Researcher: What surface of the target does this binder cover?

Modeller: A mixed patch. The target is a response regulator from the Rhizobium/Agrobacterium group, a signalling protein normally switched by phosphorylation. The patch combines helix, strand and loop residues: oily side chains such as valine and isoleucine, with acidic and basic ones among them. The binder is a nanobody, which makes contact mostly through three variable loops, CDR1 to CDR3.

Researcher: These are the starting sequences, each numbered sequentially from its first residue.
Target: MEKLRILLAEDEPLISIFFAELLVEMGYEVCAIEVTEDAAVEAATRLKPDLLIVDRHLKQGSGIVAVARILKEGPVSYIFMTGDRLVREEVPANAIILQKPFLDADVDQAIHAAMQAAGRPF
Starting nanobody: QVQLVESGGGLVQVGGSLRLSCVVSGSSLNALSIGWYRQAPGKRREMVADILSSGYAIYAGSVKGRFTISRDNAKKTSYLQMNNVKPEDTGVYYCRLLDGGLYWGQGTQVTVSS

A model of the two together, with the target as the first chain:
């Protein structure tokens, strides 16, 4: 069985480590952890992940812009994370949002929704 | 096959220093994250420090300013420099590798004596 390969972009290292460990325990593979917009785009181009989980804010840039740049090179499923009130105008209308703090079940539901919207089963 | 071997534990006096090492085999030290955790008797394992492949290091509040995590990619080794140790630093210290999967070492005992 092939594990879903996830690129995680998060500029808060404690959050990124916690979340990556959670994803691995849930049976997913984390293939990259990046903290900047440019690094996330470079890693996605090189590694071609199945799913992007990206914080709205990154250390030197925006997760929203990172996803937009990655999508120009081909379709990929994605989830935005946010700790603040969501501003829907900043993201596609049907984008999957994972609001911090979240439960394990919220993470799993978001992943399934993101993959179903892209038409990519696990 | 990924294996982690910790070393450098032992007895150290309050206020002293100790350096722990974690040697990784079967994977490169370009892993996503390598970290140090500790477990005191009767307590849950807790994060002490972690370092991402990007070089970003994080620390638990209780060790910030006293401990330093680093890594040497050529030696496939992570180090935890423990300075100004306190009795509450006593415990088994585990190395943890995040490299697509999650791997743990067997641990090394650190005992802080007054």
């Amino acid at each position: 069985m092939e594990k879903l390969r996830i690129l995680l972009a998060e500029d808060e290292p404690l959050i990124s480590i916690f979340f990556a460990e959670l994803l691995v325990e849930m049976g997913y593979e984390v293939c990259a952890i990046e903290v900047t917009e440019d690094a996330a785009v470079e890693a996605a181009t090189r590694l071609k992940p199945d799913l992007l989980i990206v914080d709205r804010h990154l250390k030197q840039g925006s997760g929203i812009v990172a996803v937009a740049r990655i999508l120009k090179e081909g379709p990929v499923s994605y989830i935005f994370m946010t700790g603040d009130r969501l501003v829907r105008e900043e993201v596609p209308a049907n984008a999957i949002i994972l609001q911090k703090p979240f439960l394990d079940a919220d993470v799993d539901q978001a992943i399934h929704a993101a993959m179903q919207a892209a038409g990519r089963p696990f | 096959q990924v294996q982690l071997v910790e070393s450098g534990g032992g007895l150290v006096q309050v206020g002293g220093s100790l350096r722990l090492s974690c040697v990784v085999s079967g994977s490169s030290l370009n892993a996503l994250s390598i970290g140090w955790y500790r477990q005191a008797p009767g307590k849950r394992r807790e994060m002490v420090a972690d370092i991402l492949s990007s070089g970003y290091a994080i620390y638990a509040g209780s060790v910030k300013g006293r401990f330093t995590i680093s890594r040497d990619n050529a030696k496939k080794t992570s180090y935890l420099q423990m300075n100004n140790v306190k009795p509450e630093d006593t415990g088994v210290y585990y190395c943890r590798l995040l490299d697509g999967g999650l791997y743990w070492g067997q641990g090394t005992q650190v005992t802080v004596s007054s």

Modeller: Structures and binding outcomes here are all computed; none has been measured. In the starting model, binder L32 in CDR1 lies against target V30, C31, A32 and I33. CDR2 covers target P13, L14 and I17, and binder R96 in CDR3 forms a salt bridge with target E21.

Researcher: Begin with G101R in CDR3, which swaps the smallest residue for a long, positive one. How does it fare?

Modeller: The mutant performs about level with the parent in silico, so the parent stays. Binder G101 only grazes target V24. R101 reaches towards target K3, another positive charge, so the longer side chain probably finds no useful partner.

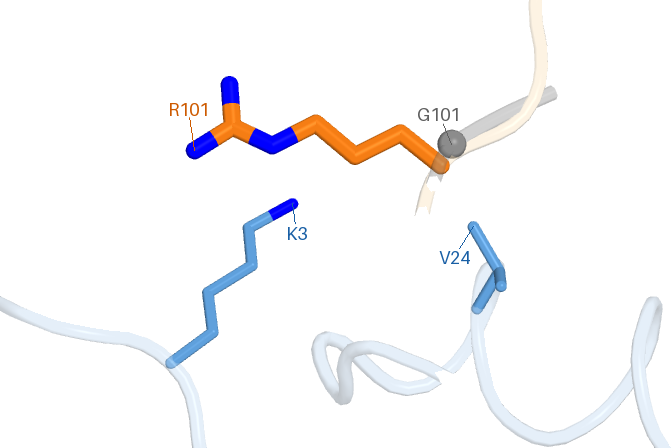
Close-up of G101R near target K3 and V24, with the old side chain gray, the new one orange and the target's residues blue. Here and below, any dashes link polar atoms that lie close in one sampled model; the text counts only contacts that most of the models share.

Researcher: Next is L32P in CDR1, a flexible oily side chain exchanged for a compact, rigid one.

Modeller: This mutant is predicted to bind far better, and it becomes the parent. L32 touches target V30, C31, A32 and I33, while P32 keeps only C31 and I33. Elsewhere, binder L52 gains target I33, and binder L98 gains target E21 and V30. Proline's rigidity may favor a loop shape that suits this surface, though the contacts don't prove it.

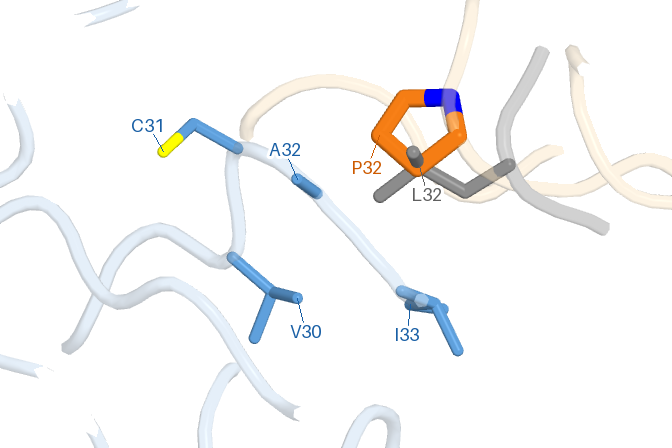
Close-up of L32P beside target V30, C31, A32 and I33.

Researcher: On that parent, what does L52I do in CDR2? It only moves the branch point of an oily side chain.

Modeller: Very little: the mutant is predicted to bind about as well as the parent, which is kept. The contact shifts from target I33 to target I17, and two CDR3 leucines each lose a contact with a target glutamate. One oily side chain probably substitutes well for another here.

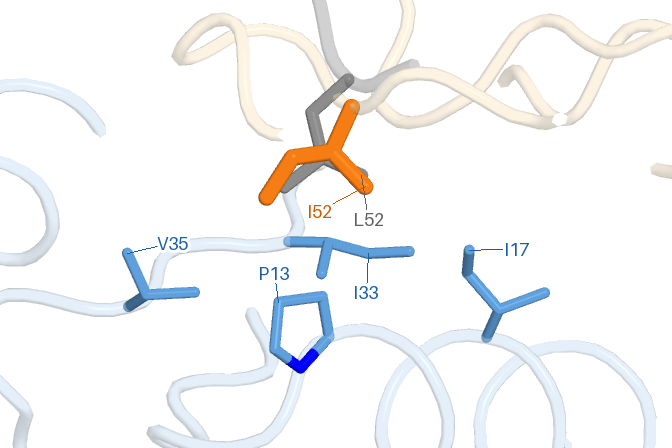
Close-up of L52I near target P13, I17, I33 and V35.

Researcher: And R96K in CDR3, which keeps the positive charge on a different side chain?

Modeller: No real change in silico, and the parent remains. R96 and K96 both form a salt bridge with target E21, so the charge seems to matter more than which side chain carries it.

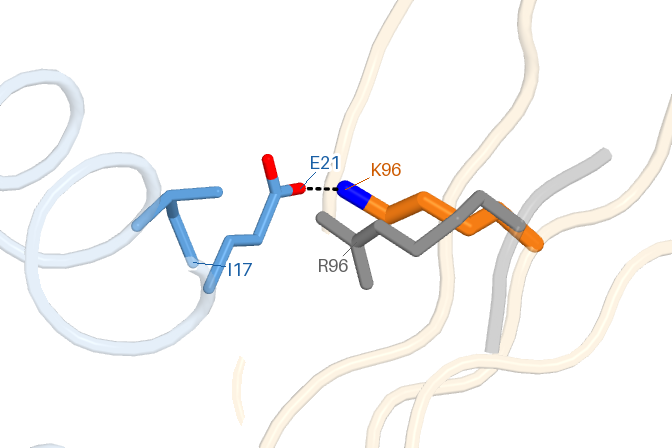
Close-up of R96K near target I17 and E21.

Researcher: I58V in CDR2 trims one carbon from an oily side chain. What is the outcome?

Modeller: The mutant outperforms the parent in silico and replaces it. V58 keeps target P13 and L14 but gives up I17. Meanwhile CDR3 resettles: the backbone of binder G100 hydrogen-bonds with the backbone of target V30, and L98 gains target I33 while losing E21 and V24. The new backbone bond may help, but with contacts both gained and lost, the cause stays uncertain.

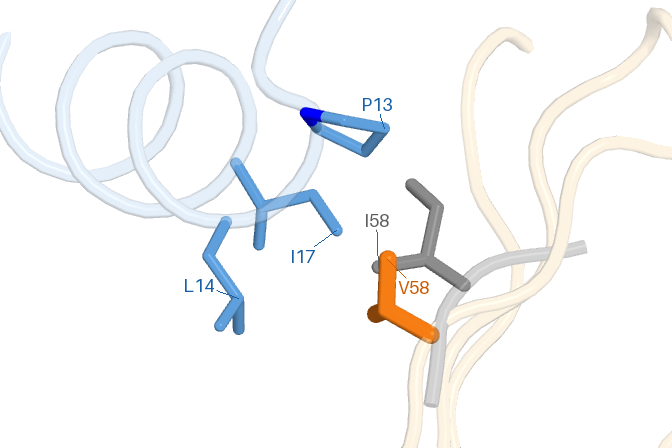
Close-up of I58V against target P13, L14 and I17.

Researcher: Now a mutant with four substitutions: N30D and S33A in CDR1, Y56D in CDR2 and G101T in CDR3.

Modeller: Together they are predicted to bind better, and all four are carried forward. N30 hardly meets target R46, whereas D30 forms a salt bridge with it. Y56 rests on target P13 and K59; D56 gives up that surface for a salt bridge with K59. Positions 33 and 101 make only slight contacts before and after. Two new pairs of opposite charges are a plausible reason, but nothing here separates the four contributions.

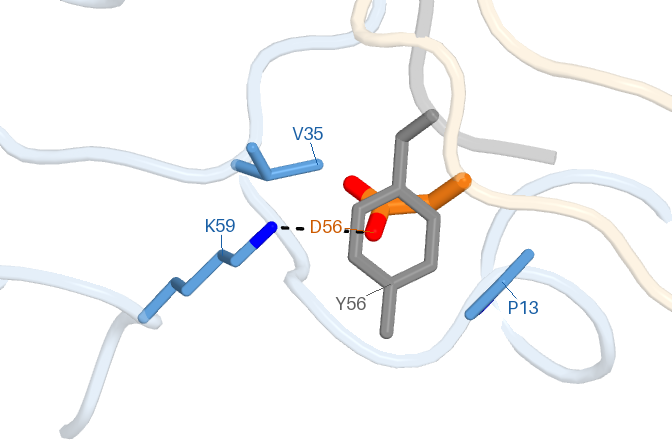
Close-up of Y56D near target P13, V35 and K59.

Researcher: Then L98R with T101E, placing two charged side chains in CDR3?

Modeller: That mutant is predicted to bind far worse, so neither substitution is kept. In the parent, L98 nestles against target A20 and V30, while T101 only brushes V24. The mutant has no reliably modelled placement, so its new contacts can't be read. Putting a charge where leucine meets oily residues is a likely problem, but the two changes were not tested apart.

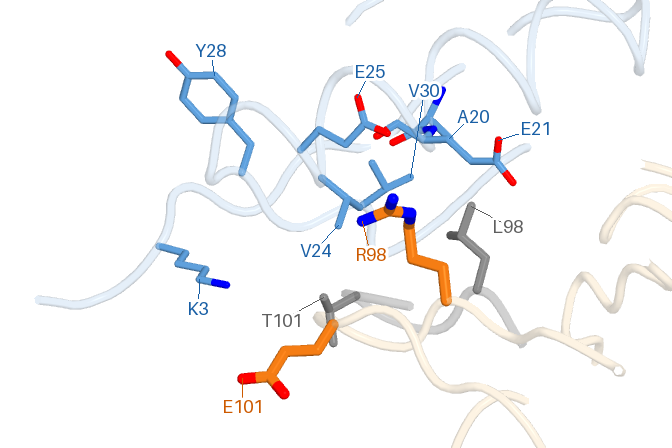
L98R and T101E laid onto the earlier design's pose, with target K3, A20, E21, V24, E25, Y28 and V30 drawn.

Researcher: What about T101V alone, trading a hydroxyl for an oily methyl?

Modeller: It comes out level with the parent in silico, and T101 stays. Threonine grazes target V24; valine grazes V24, K3 and E29. Contacts this light probably give the side chain little influence.

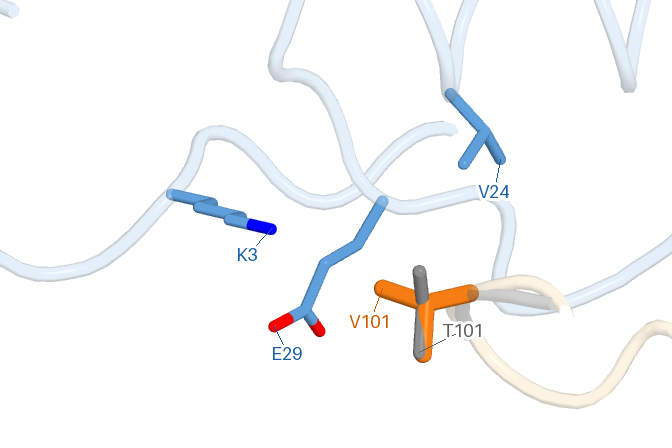
Close-up of T101V near target K3, V24 and E29.

Researcher: S54E in CDR2 makes a small polar residue longer and negative. Does that suit the site?

Modeller: Not according to the prediction: the mutant underperforms the parent, which is retained. S54 sits against target V35. E54 loses that contact and ends up near target E34, where two negative charges would be expected to repel.

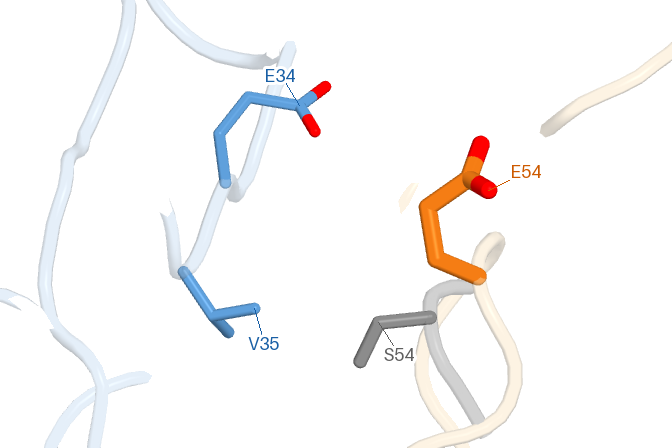
Close-up of S54E near target E34 and V35.

Researcher: D50Y, also in CDR2, replaces a small acid with a large aromatic residue.

Modeller: The mutant is predicted to bind more weakly, and D50 stays. This is puzzling, because D50 lies close to target E21, a like charge, while Y50 hydrogen-bonds to E21 and still touches I17. Nearby, though, binder S54 loses target V35 and L98 trades A20 for I33. Tyrosine's bulk may disturb its neighbors, but the contacts don't settle it.

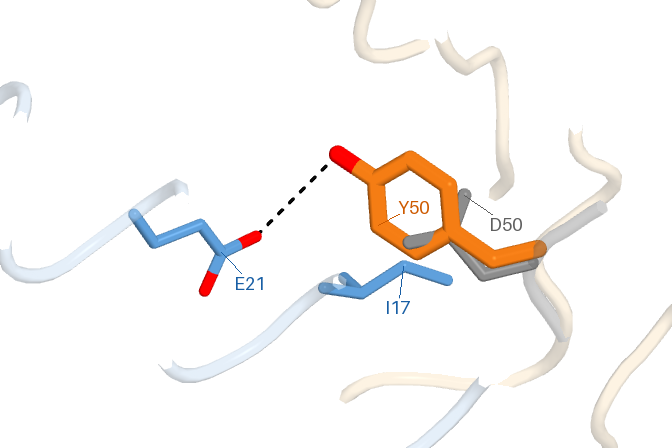
Close-up of D50Y near target I17 and E21.

Researcher: And D99G in CDR3, which removes a side chain altogether?

Modeller: Worse than the parent in silico, so D99 is kept. D99 itself hardly touches target V30, and G99 does little more. The losses are next door: L98 no longer meets V30, and the backbone hydrogen bond between binder G100 and V30 disappears. Glycine's flexibility may loosen this stretch of the loop.

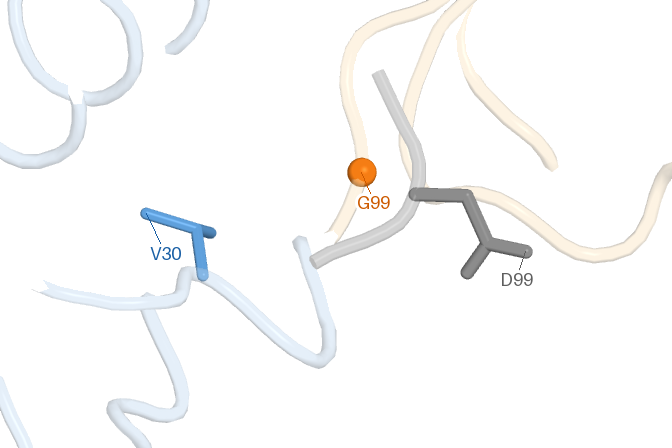
Close-up of D99G near target V30.

Researcher: Two substitutions together next: V58I in CDR2 and L102F in CDR3.

Modeller: The pair outperforms the parent in silico and is carried forward. I58 touches target P13 and L14, just as V58 does. F102 keeps L102's contacts with target E21 and V24 and adds A20. Binder Y37 loses its hydrogen bond to E21, yet R96 now also lies against that residue. The broader aromatic ring could account for the gain, but this mutant can't divide the credit.

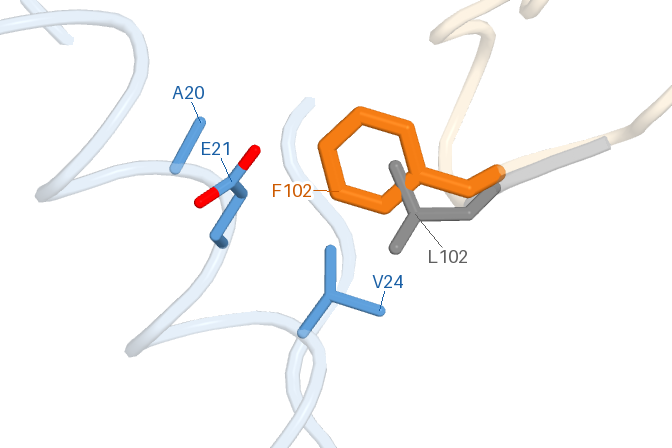
Close-up of L102F near target A20, E21 and V24.

Researcher: With that as the parent, F102E puts an acid in the aromatic's place.

Modeller: The mutant is predicted to bind far more weakly, and F102 remains. The ring's contacts with target A20, E21 and V24 vanish, leaving E102 close to E21 with the same negative charge. Y37 regains its hydrogen bond to E21, evidently without making up the loss. Lost oily contact and charge repulsion both fit.

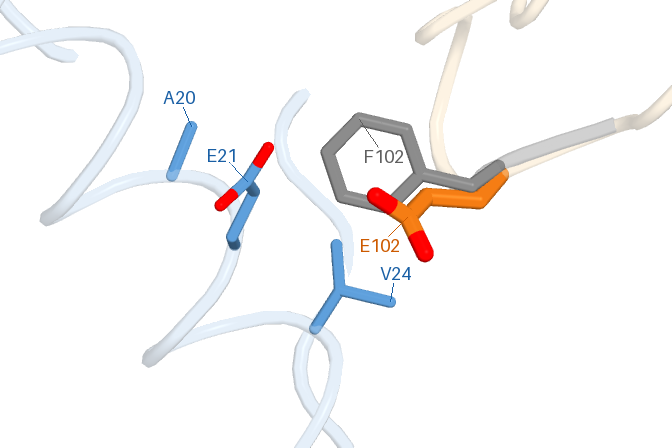
Close-up of F102E near target A20, E21 and V24.

Researcher: I58E makes a similar exchange in CDR2, oily for acidic.

Modeller: Here the prediction barely moves, and the parent is unchanged. I58 touches target P13 and L14; E58 keeps only L14. No like-charged target residue shows up beside it, which may be why the acid is tolerated.

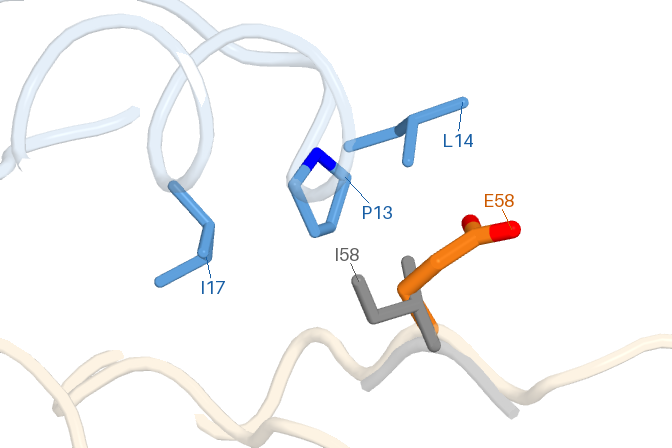
Close-up of I58E near target P13, L14 and I17.

Researcher: Does L52I behave differently on the current parent?

Modeller: No, it again performs about the same as the parent, and L52 stays. Both side chains touch target P13, I17 and I33. The mutant also gains a hydrogen bond from the side chain of binder S53 to the backbone of I33, with no clear predicted benefit.

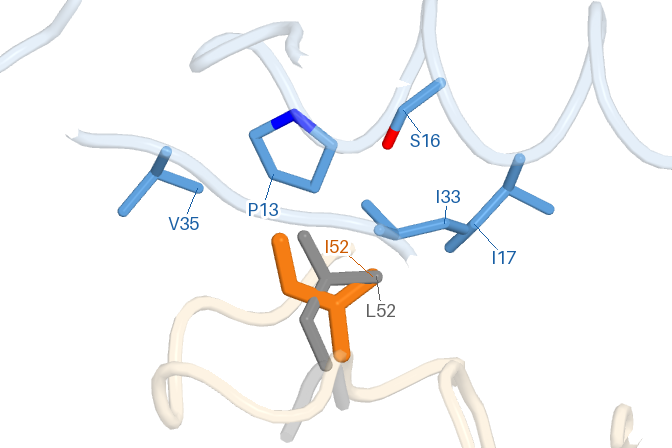
Close-up of L52I near target P13, S16, I17, I33 and V35.

Researcher: And a mutant combining I58V in CDR2 with L98M, G100R and F102M in CDR3?

Modeller: It is predicted to bind worse, so none of the four is adopted. V58 keeps target P13 and L14. M98 leaves V30 for A20, E21 and V24, while M102 loses A20. R100 lies against target E29 and retains the backbone hydrogen bond with V30. Losing the aromatic ring may contribute, but the four effects can't be separated.

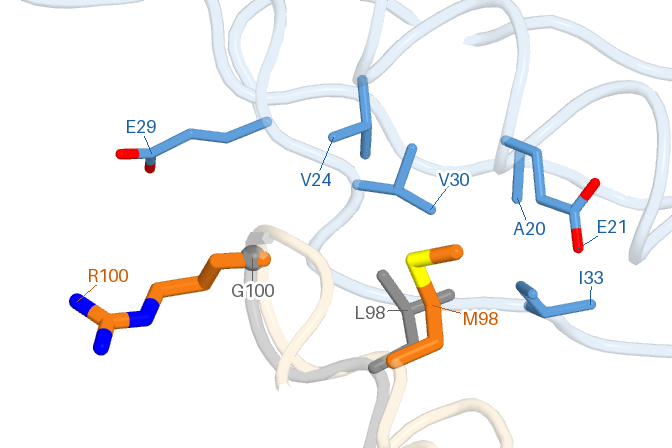
Close-up of G100R and L98M near target A20, E21, V24, E29, V30 and I33.

Researcher: Which design ends up best overall?

Modeller: The mutant that introduced V58I and L102F. It is predicted to bind far better than the starting nanobody, from which it differs by N30D, L32P, S33A, Y56D, G101T and L102F; position 58 is back to isoleucine.
Final nanobody: QVQLVESGGGLVQVGGSLRLSCVVSGSSLDAPAIGWYRQAPGKRREMVADILSSGDAIYAGSVKGRFTISRDNAKKTSYLQMNNVKPEDTGVYYCRLLDGTFYWGQGTQVTVSS

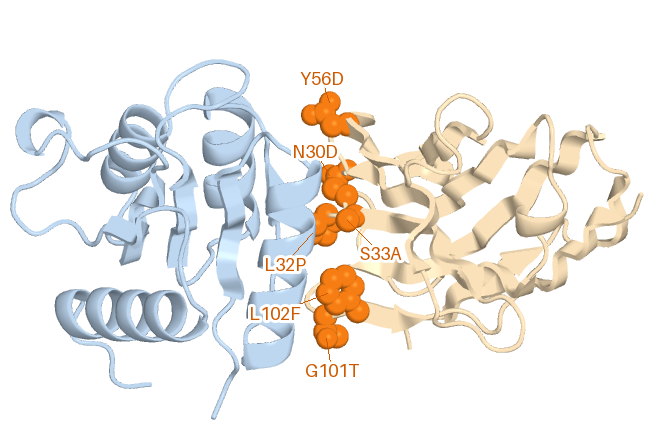
The whole final complex, with the target pale blue, the binder pale orange and the side chains that differ from the start shown as orange spheres.

Researcher: So what does this target want from a binder?

Modeller: The predictions favor an oily core with charges matched around it. In CDR1, compact P32 against target C31, A32 and I33 has the clearest support, since it was tested alone. In CDR3, they favor an aromatic at 102 over target A20, E21 and V24, and strongly disfavor an acid there. They also favor a positive charge at 96 facing E21, where arginine and lysine do equally well.

Acids at 30 and 56 pair with target R46 and K59, a sensible match whose separate value is untested. An oily residue at 52 suits target P13, I17 and I33, as leucine or isoleucine. Position 58 is forgiving: valine, isoleucine and glutamate are all tolerated, and valine's one gain came on an earlier parent. Position 101 seems to matter little, at least for the arginine and valine tested alone.

As for what to avoid, the predictions speak against glutamate at 54, near target E34, and against glycine at 99. They also prefer D50 to tyrosine despite nearby E21, so charge matching alone doesn't explain everything. Leucine at 98 looks worth keeping beside V30, though its replacements were only tried alongside other changes. Whether any of these designs really binds remains unknown.